The antibody in this exercise covers a largely helical surface of a DeoR family transcriptional regulator from the Klebsiella/Raoultella group, where hydrophobic side chains lie among charged and polar ones. The binder is an Fv, with a heavy and a light variable domain, and residues are numbered sequentially along each chain. Structures and binding effects alike are predictions from modelled interfaces, not measurements.

Target sequence: MLDYAAFPKQRQALICQILQENGRVVCAELASRLNVSEHTIRRDLHELSREGYCKKVYGGAVMTLPEAGGL

Starting antibody: VH: QVQLLESGGKLVKPGGSLRLSCAASGFTFDDYLMIWIRQAPGKGLEWISYIRSNSDSAIYADSLMGRFTISRDNAKNSLYLQMNSLRTEDTAVYYCARRPALTIETVLNGNLSDHWGQGTLVTVSS VL: DIVMTQSPLSLPVTPGEPASISCRSSQSSQSSFISLLIEWYLQKPGQSPQLLIYLASNRASGVPDRFSGSGSGTDFTLKISRVEAEDAGVYYCMQRVYFRRTFGGGTKVEIK

Predicted complex (target, then binder):
Amino acid sequence: MLDYAAFPKQRQALICQILQENGRVVCAELASRLNVSEHTIRRDLHELSREGYCKKVYGGAVMTLPEAGGL
Amino acid sequence: QVQLLESGGKLVKPGGSLRLSCAASGFTFDDYLMIWIRQAPGKGLEWISYIRSNSDSAIYADSLMGRFTISRDNAKNSLYLQMNSLRTEDTAVYYCARRPALTIETVLNGNLSDHWGQGTLVTVSS
Amino acid sequence: DIVMTQSPLSLPVTPGEPASISCRSSQSSQSSFISLLIEWYLQKPGQSPQLLIYLASNRASGVPDRFSGSGSGTDFTLKISRVEAEDAGVYYCMQRVYFRRTFGGGTKVEIK
């Protein structure tokens, strides 16, 4: 299993793909399963949100849909 | 066992319309994102559209120019593709696919696999 | 749309030898964990496509360890360490950056 603490790009790509498939993610679940701190996951979700891939919500994030022609 | 079966492909004249269906079984249909992909004879794969379990979350390839509509009926475990204003370049085998069940556990355990139907042939010709 | 350019278009290989297939994305973004949102598919003759690799480097269920995916940014590679007869077919990369998906044009692997 990949050490997701040492591979932030792979971790963030995984989170993004789960967002695309499920529409949402939960920080505590991601942190537990990926063996990283919740703070690490919150930082990842901040980066994803800043780039427009999700909106942060209490305890996690939900996926945003692209605007036509804008993404 | 997961099964996907496309149907409705046939010969249609240019400008016509056609509705494809995909019957799903062997998994909890409501939980999965579903996709249409096509392949023109002798050509490569072309992604068409996907839809999440709530029908409001549909995304389309730009090349379709609003001619195709994806929909699903979760009560019937069925996925649909409504195709309008058909053109000869829409001639293809149309596949439905269920995305890999990508959960944290399936990724970590390496148990991720996709499922595709066998396809249904749409021929658009005068 | 993001264009995925594969090379080579045709790849004849001798059984037991390595093979390497390249895929280049037209996306210019540098910051992109999303550049790892790449999948590889194999379509064997007469069959539906099947997933080989997801997230650029993870093998799908049942895929032999002779298959490996790598790359980042705009450049991705699928390698087969020792090609076997059942590996013949057309290989496609696919990007799933954000929501829209696009396939590469395909690479036909032929056993000589």

Each design makes one substitution in the template, the best sequence so far, and is compared with it. Antibody residues are labelled heavy or light, and their contact partners belong to the target.

Problem: Would light S32D give a better predicted binder than the starting antibody?

Solution: No, an equivalent one, so the template stays. In CDR-L1, light Ser32 has no steady contact, while aspartate forms a salt bridge with Lys9. Light Glu39 loses its hydrogen bond to Gln17, which may offset the new pairing.

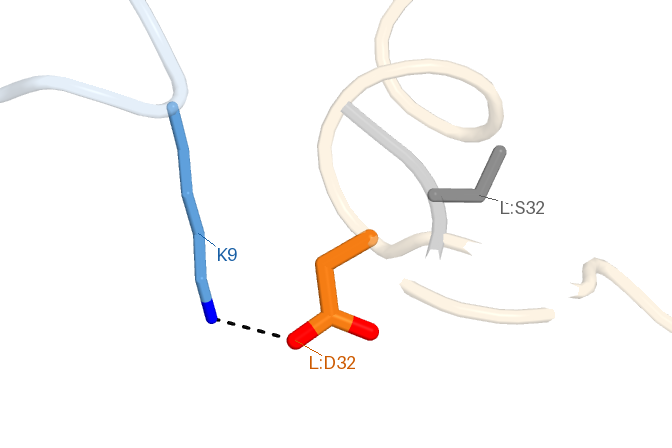
Light S32D beside Lys9, with the old side chain gray, the new one orange and target residues blue. These views use one predicted model apiece and draw its polar contacts as dashes; the description keeps to bonds found in a majority of the models.

Problem: Is predicted binding gained or reduced with light L36Y?

Solution: Gained, by a large margin, and this design becomes the template. In CDR-L1, light Leu36 touches Lys9, Gln10 and Ala13, while tyrosine keeps only Lys9 and Gln10. Its broad ring may suit those long side chains better. Contacts also shift elsewhere, with heavy Leu33 and Arg52 reaching Glu21, so the benefit may not be purely local.

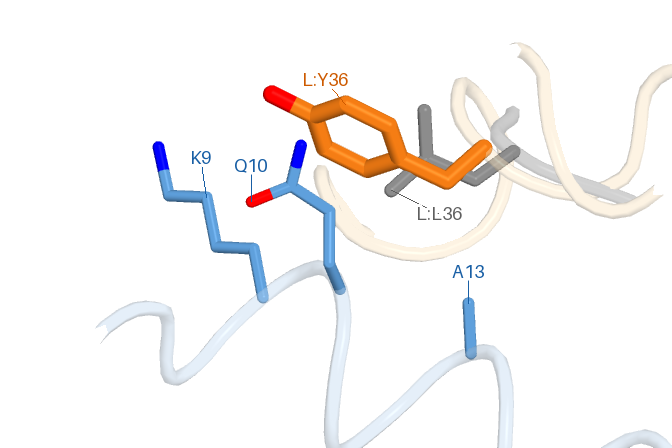
Light L36Y with Lys9, Gln10 and Ala13.

Problem: True or false: heavy V107I would cost the antibody some predicted binding.

Solution: True, binding is lost. Heavy Val107 in CDR-H3 rests against Leu14, and isoleucine reaches Ile18 as well. However, heavy Arg52 leaves Glu21 and Asn22, and light Phe99 leaves Leu65. The extra bulk may shift how the antibody sits.

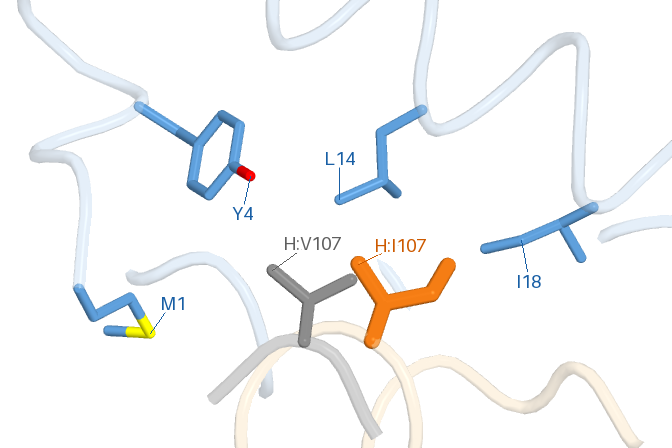
Heavy V107I with Met1, Tyr4, Leu14 and Ile18.

Problem: Does light L55I leave predicted affinity intact?

Solution: No, it drops sharply. Light Leu55 in CDR-L2 lies against Ala13, Leu14 and Gln17, and isoleucine loses Ala13. The two side chains are isomers, so shape probably matters more here than hydrophobicity alone.

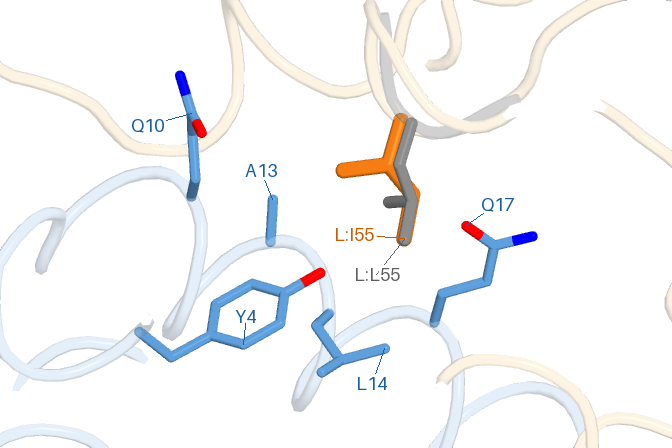
Light L55I near Ala13, Leu14 and Gln17.

Problem: Would ordering light Y36V give me a better binder, according to the prediction?

Solution: No, a far worse one. Light Tyr36 covers Lys9 and Gln10, but with valine the modelling finds no reliable placement for the antibody. Valine may be too short to replace the ring, though there are no dependable contacts to check.

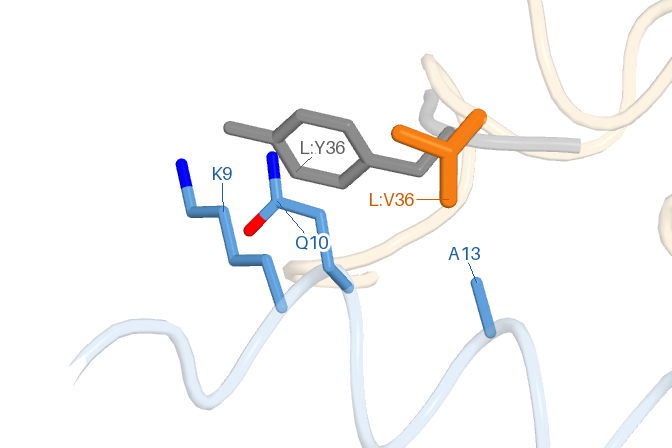
Light Y36V with Lys9, Gln10 and Ala13.

Problem: Does light L37G gain or lose modelled binding?

Solution: It loses a great deal. Light Leu37 in CDR-L1 sits against Ala13, whereas glycine only grazes Gln17. Light Ile34 also leaves Tyr53, and light Leu55 leaves Ala13. Removing the side chain probably opens a gap and loosens the loop.

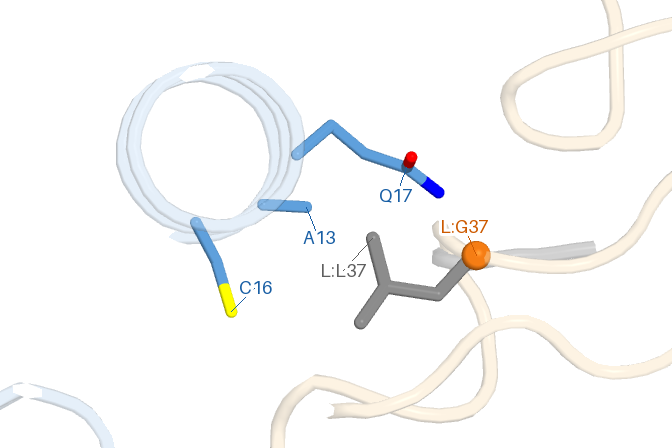
Light L37G with Ala13, Cys16 and Gln17.

Problem: True or false: heavy L108D is expected to weaken binding.

Solution: True, it weakens. Heavy Leu108 in CDR-H3 only brushes Met1 and Arg33. Aspartate settles against Met1, but heavy Glu105 loses its salt bridge to Arg33 and heavy Ile104 loses Leu30. A second acid near heavy Glu105 may unsettle the loop.

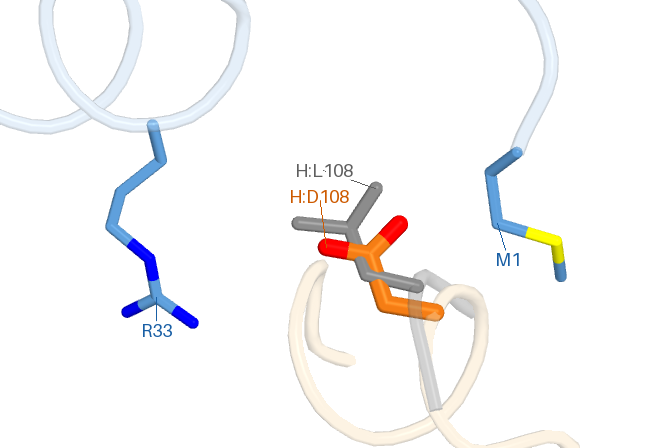
Heavy L108D with Met1 and Arg33.

Problem: Is computed affinity intact after heavy R52Y?

Solution: Yes, it is about the same, and the template stays. Heavy Arg52 in CDR-H2 hydrogen bonds to the Gln20 backbone and touches Glu21 and Asn22. Tyrosine keeps that bond and lies against Gln20, Glu21 and Met63, which suggests that a positive charge is dispensable here.

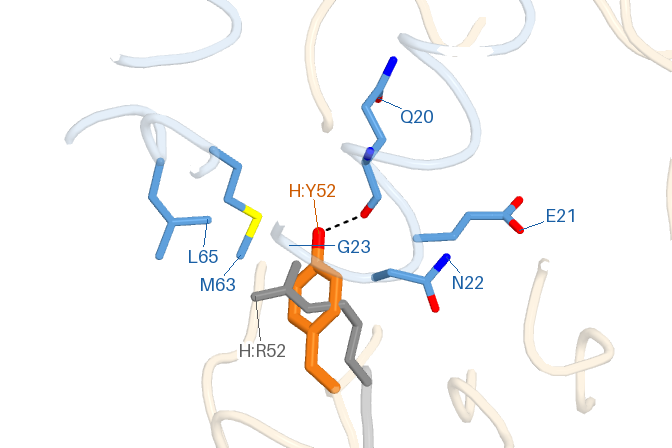
Heavy R52Y near Gln20, Glu21, Asn22 and Met63.

Problem: Would light S31R make a better predicted binder than the template?

Solution: No, a worse one. Light Ser31 in CDR-L1 has no steady partner in the template, and arginine forms a salt bridge with Glu51. Meanwhile, light Tyr98 loses its contacts with Gln20 and Tyr53. An exposed charge pair may be too little to pay for rearranging the interface.

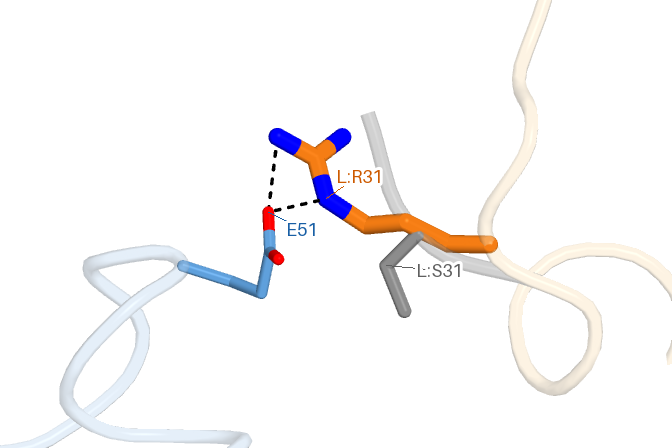
Light S31R beside Glu51.

Problem: Is predicted binding gained or reduced with light Y98Q?

Solution: Neither; it is essentially unchanged, and the template stays. Light Tyr98 in CDR-L3 makes a backbone hydrogen bond to Gln20 and leans on Tyr53, while glutamine holds no steady contact. Neighbors may compensate, as light Leu37 reaches Tyr53 and light Ile34 reaches Glu51.

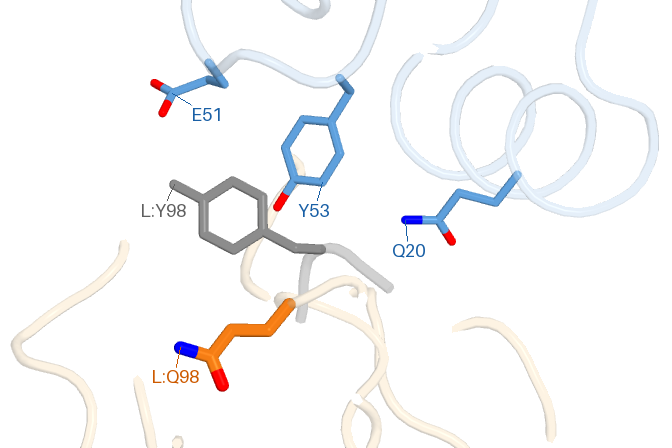
Light Y98Q with Gln20, Glu51 and Tyr53.

Problem: True or false: light F33Y would cost some modelled binding.

Solution: True, binding falls. Light Phe33 in CDR-L1 nestles among Lys9, Gln12, Ala13, Cys16, Leu48, Glu51 and Tyr53. Tyrosine adds a hydrogen bond to Glu51 but loses Lys9 and Cys16. Accommodating the hydroxyl probably displaces the ring from a snug pocket.

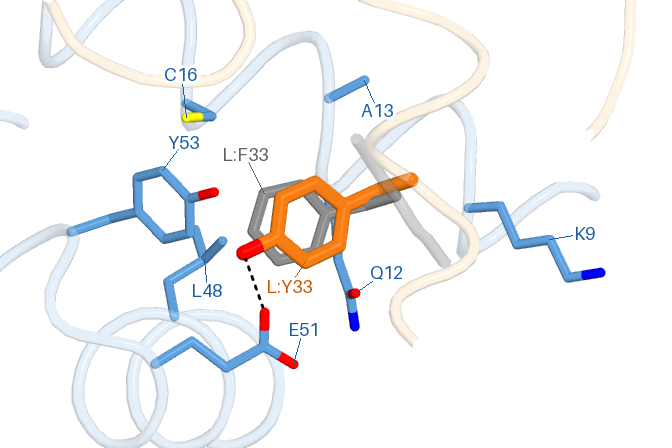
Light F33Y among Lys9, Cys16, Leu48, Glu51 and Tyr53.

Problem: Does light Y36M leave expected affinity intact?

Solution: No, it drops steeply. Methionine touches Gln10 and Ala13 but gives up Lys9, which light Tyr36 covers. Leucine, valine and methionine all fare much worse than tyrosine, suggesting that its flat ring or its hydroxyl offers something they lack.

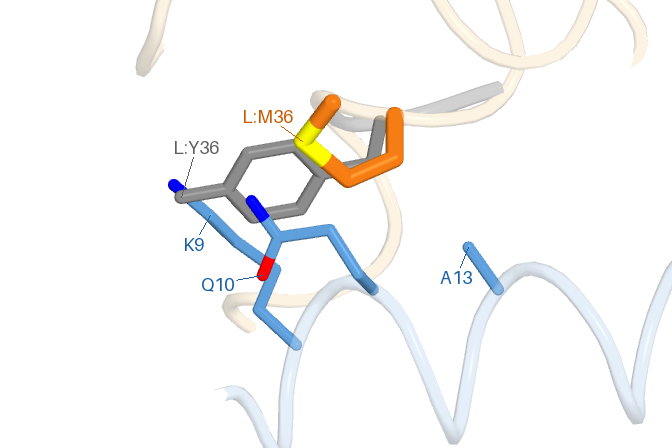
Light Y36M with Lys9, Gln10 and Ala13.

Problem: Would ordering light L55M get me a better predicted binder?

Solution: No, a much worse one. Methionine touches Ala13, Leu14 and Gln17 just as light Leu55 does, so these contacts do not explain the loss. Taken with isoleucine, it hints that leucine's particular shape matters.

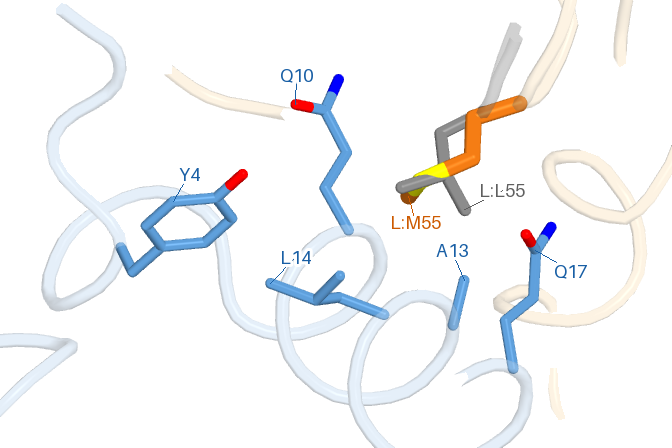
Light L55M near Ala13, Leu14 and Gln17.

Problem: Is computed binding gained or reduced with heavy G110T?

Solution: Reduced. Heavy Gly110 in CDR-H3 is only just within reach of Met1, and threonine has no steady partner. The contacts say little here, but glycine may allow a backbone shape that threonine resists.

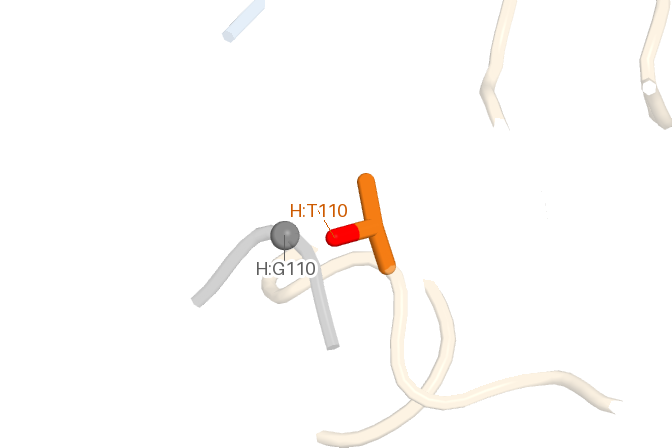
Heavy G110T, with no target residue close enough to be drawn.

Problem: True or false: light F33W is predicted to give up some binding.

Solution: True, and the loss is large. Tryptophan keeps most partners of light Phe33 but loses Ala13, while light Phe99 leaves Leu65. As with tyrosine, the pocket seems to have little room for anything bigger than phenylalanine.

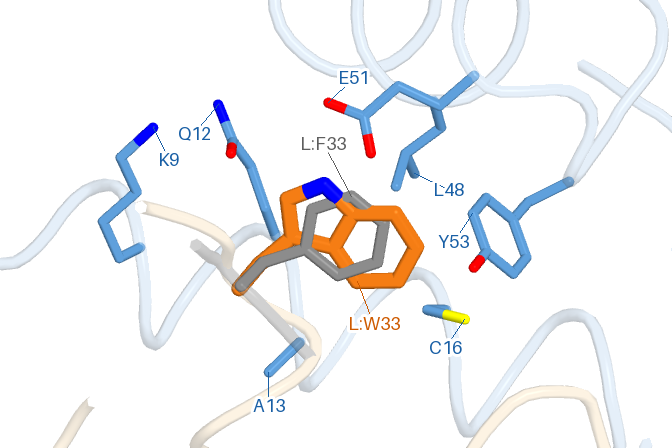
Light F33W among Lys9, Ala13, Cys16, Leu48 and Tyr53.

Problem: Does heavy E105D leave predicted affinity intact?

Solution: It actually increases, and this design becomes the template. In CDR-H3, heavy Glu105 and its aspartate replacement both form a salt bridge with Arg33. The shorter side chain may draw the loop closer, since heavy Ala101 now meets Glu21 and heavy Leu108 settles against Met1.

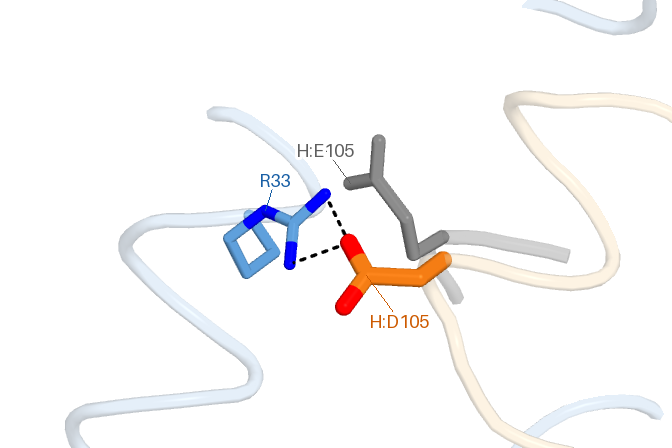
Heavy E105D beside Arg33.

The best design carries light L36Y and heavy E105D. It is predicted to bind far better than the starting antibody, with a confidently modelled interface.

Final antibody: VH: QVQLLESGGKLVKPGGSLRLSCAASGFTFDDYLMIWIRQAPGKGLEWISYIRSNSDSAIYADSLMGRFTISRDNAKNSLYLQMNSLRTEDTAVYYCARRPALTIDTVLNGNLSDHWGQGTLVTVSS VL: DIVMTQSPLSLPVTPGEPASISCRSSQSSQSSFISYLIEWYLQKPGQSPQLLIYLASNRASGVPDRFSGSGSGTDFTLKISRVEAEDAGVYYCMQRVYFRRTFGGGTKVEIK

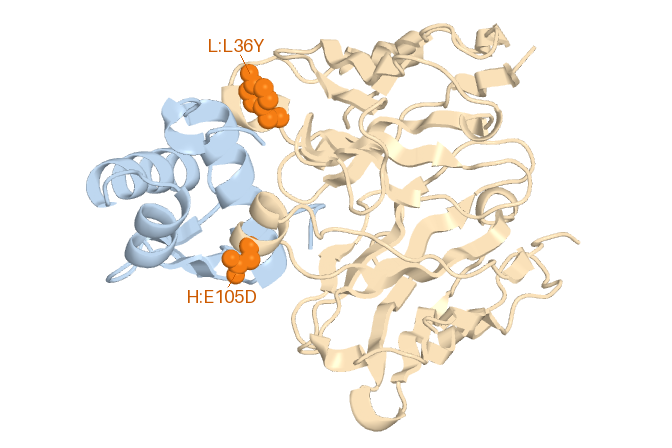
The final complex, with the target pale blue, the antibody pale orange and the side chains changed by light L36Y and heavy E105D as orange spheres.

For this target, the predictions favor a close fit along the helix running from Lys9 to Glu21. That means phenylalanine at light 33 in the pocket by Cys16, Leu48 and Tyr53, tyrosine at light 36 over Lys9 and Gln10, and leucines at light 37 and 55 around Ala13. In CDR-H3, they favor aspartate at heavy 105 facing Arg33, valine over isoleucine at heavy 107, leucine over aspartate at heavy 108, and glycine over threonine at heavy 110.

Heavy Leu102 and Ile104 and light Phe99 supply further hydrophobic contacts, and light Arg96 pairs with Glu21, though none of these is varied. Heavy 52 and light 98 each tolerate the replacement tried.

The predictions argue against enlarging light Phe33, reshaping light Leu55, or giving up the side chains of light Tyr36 and Leu37. They also give no reason to add salt bridges from light 31 or 32, where a new contact brings no expected gain in binding.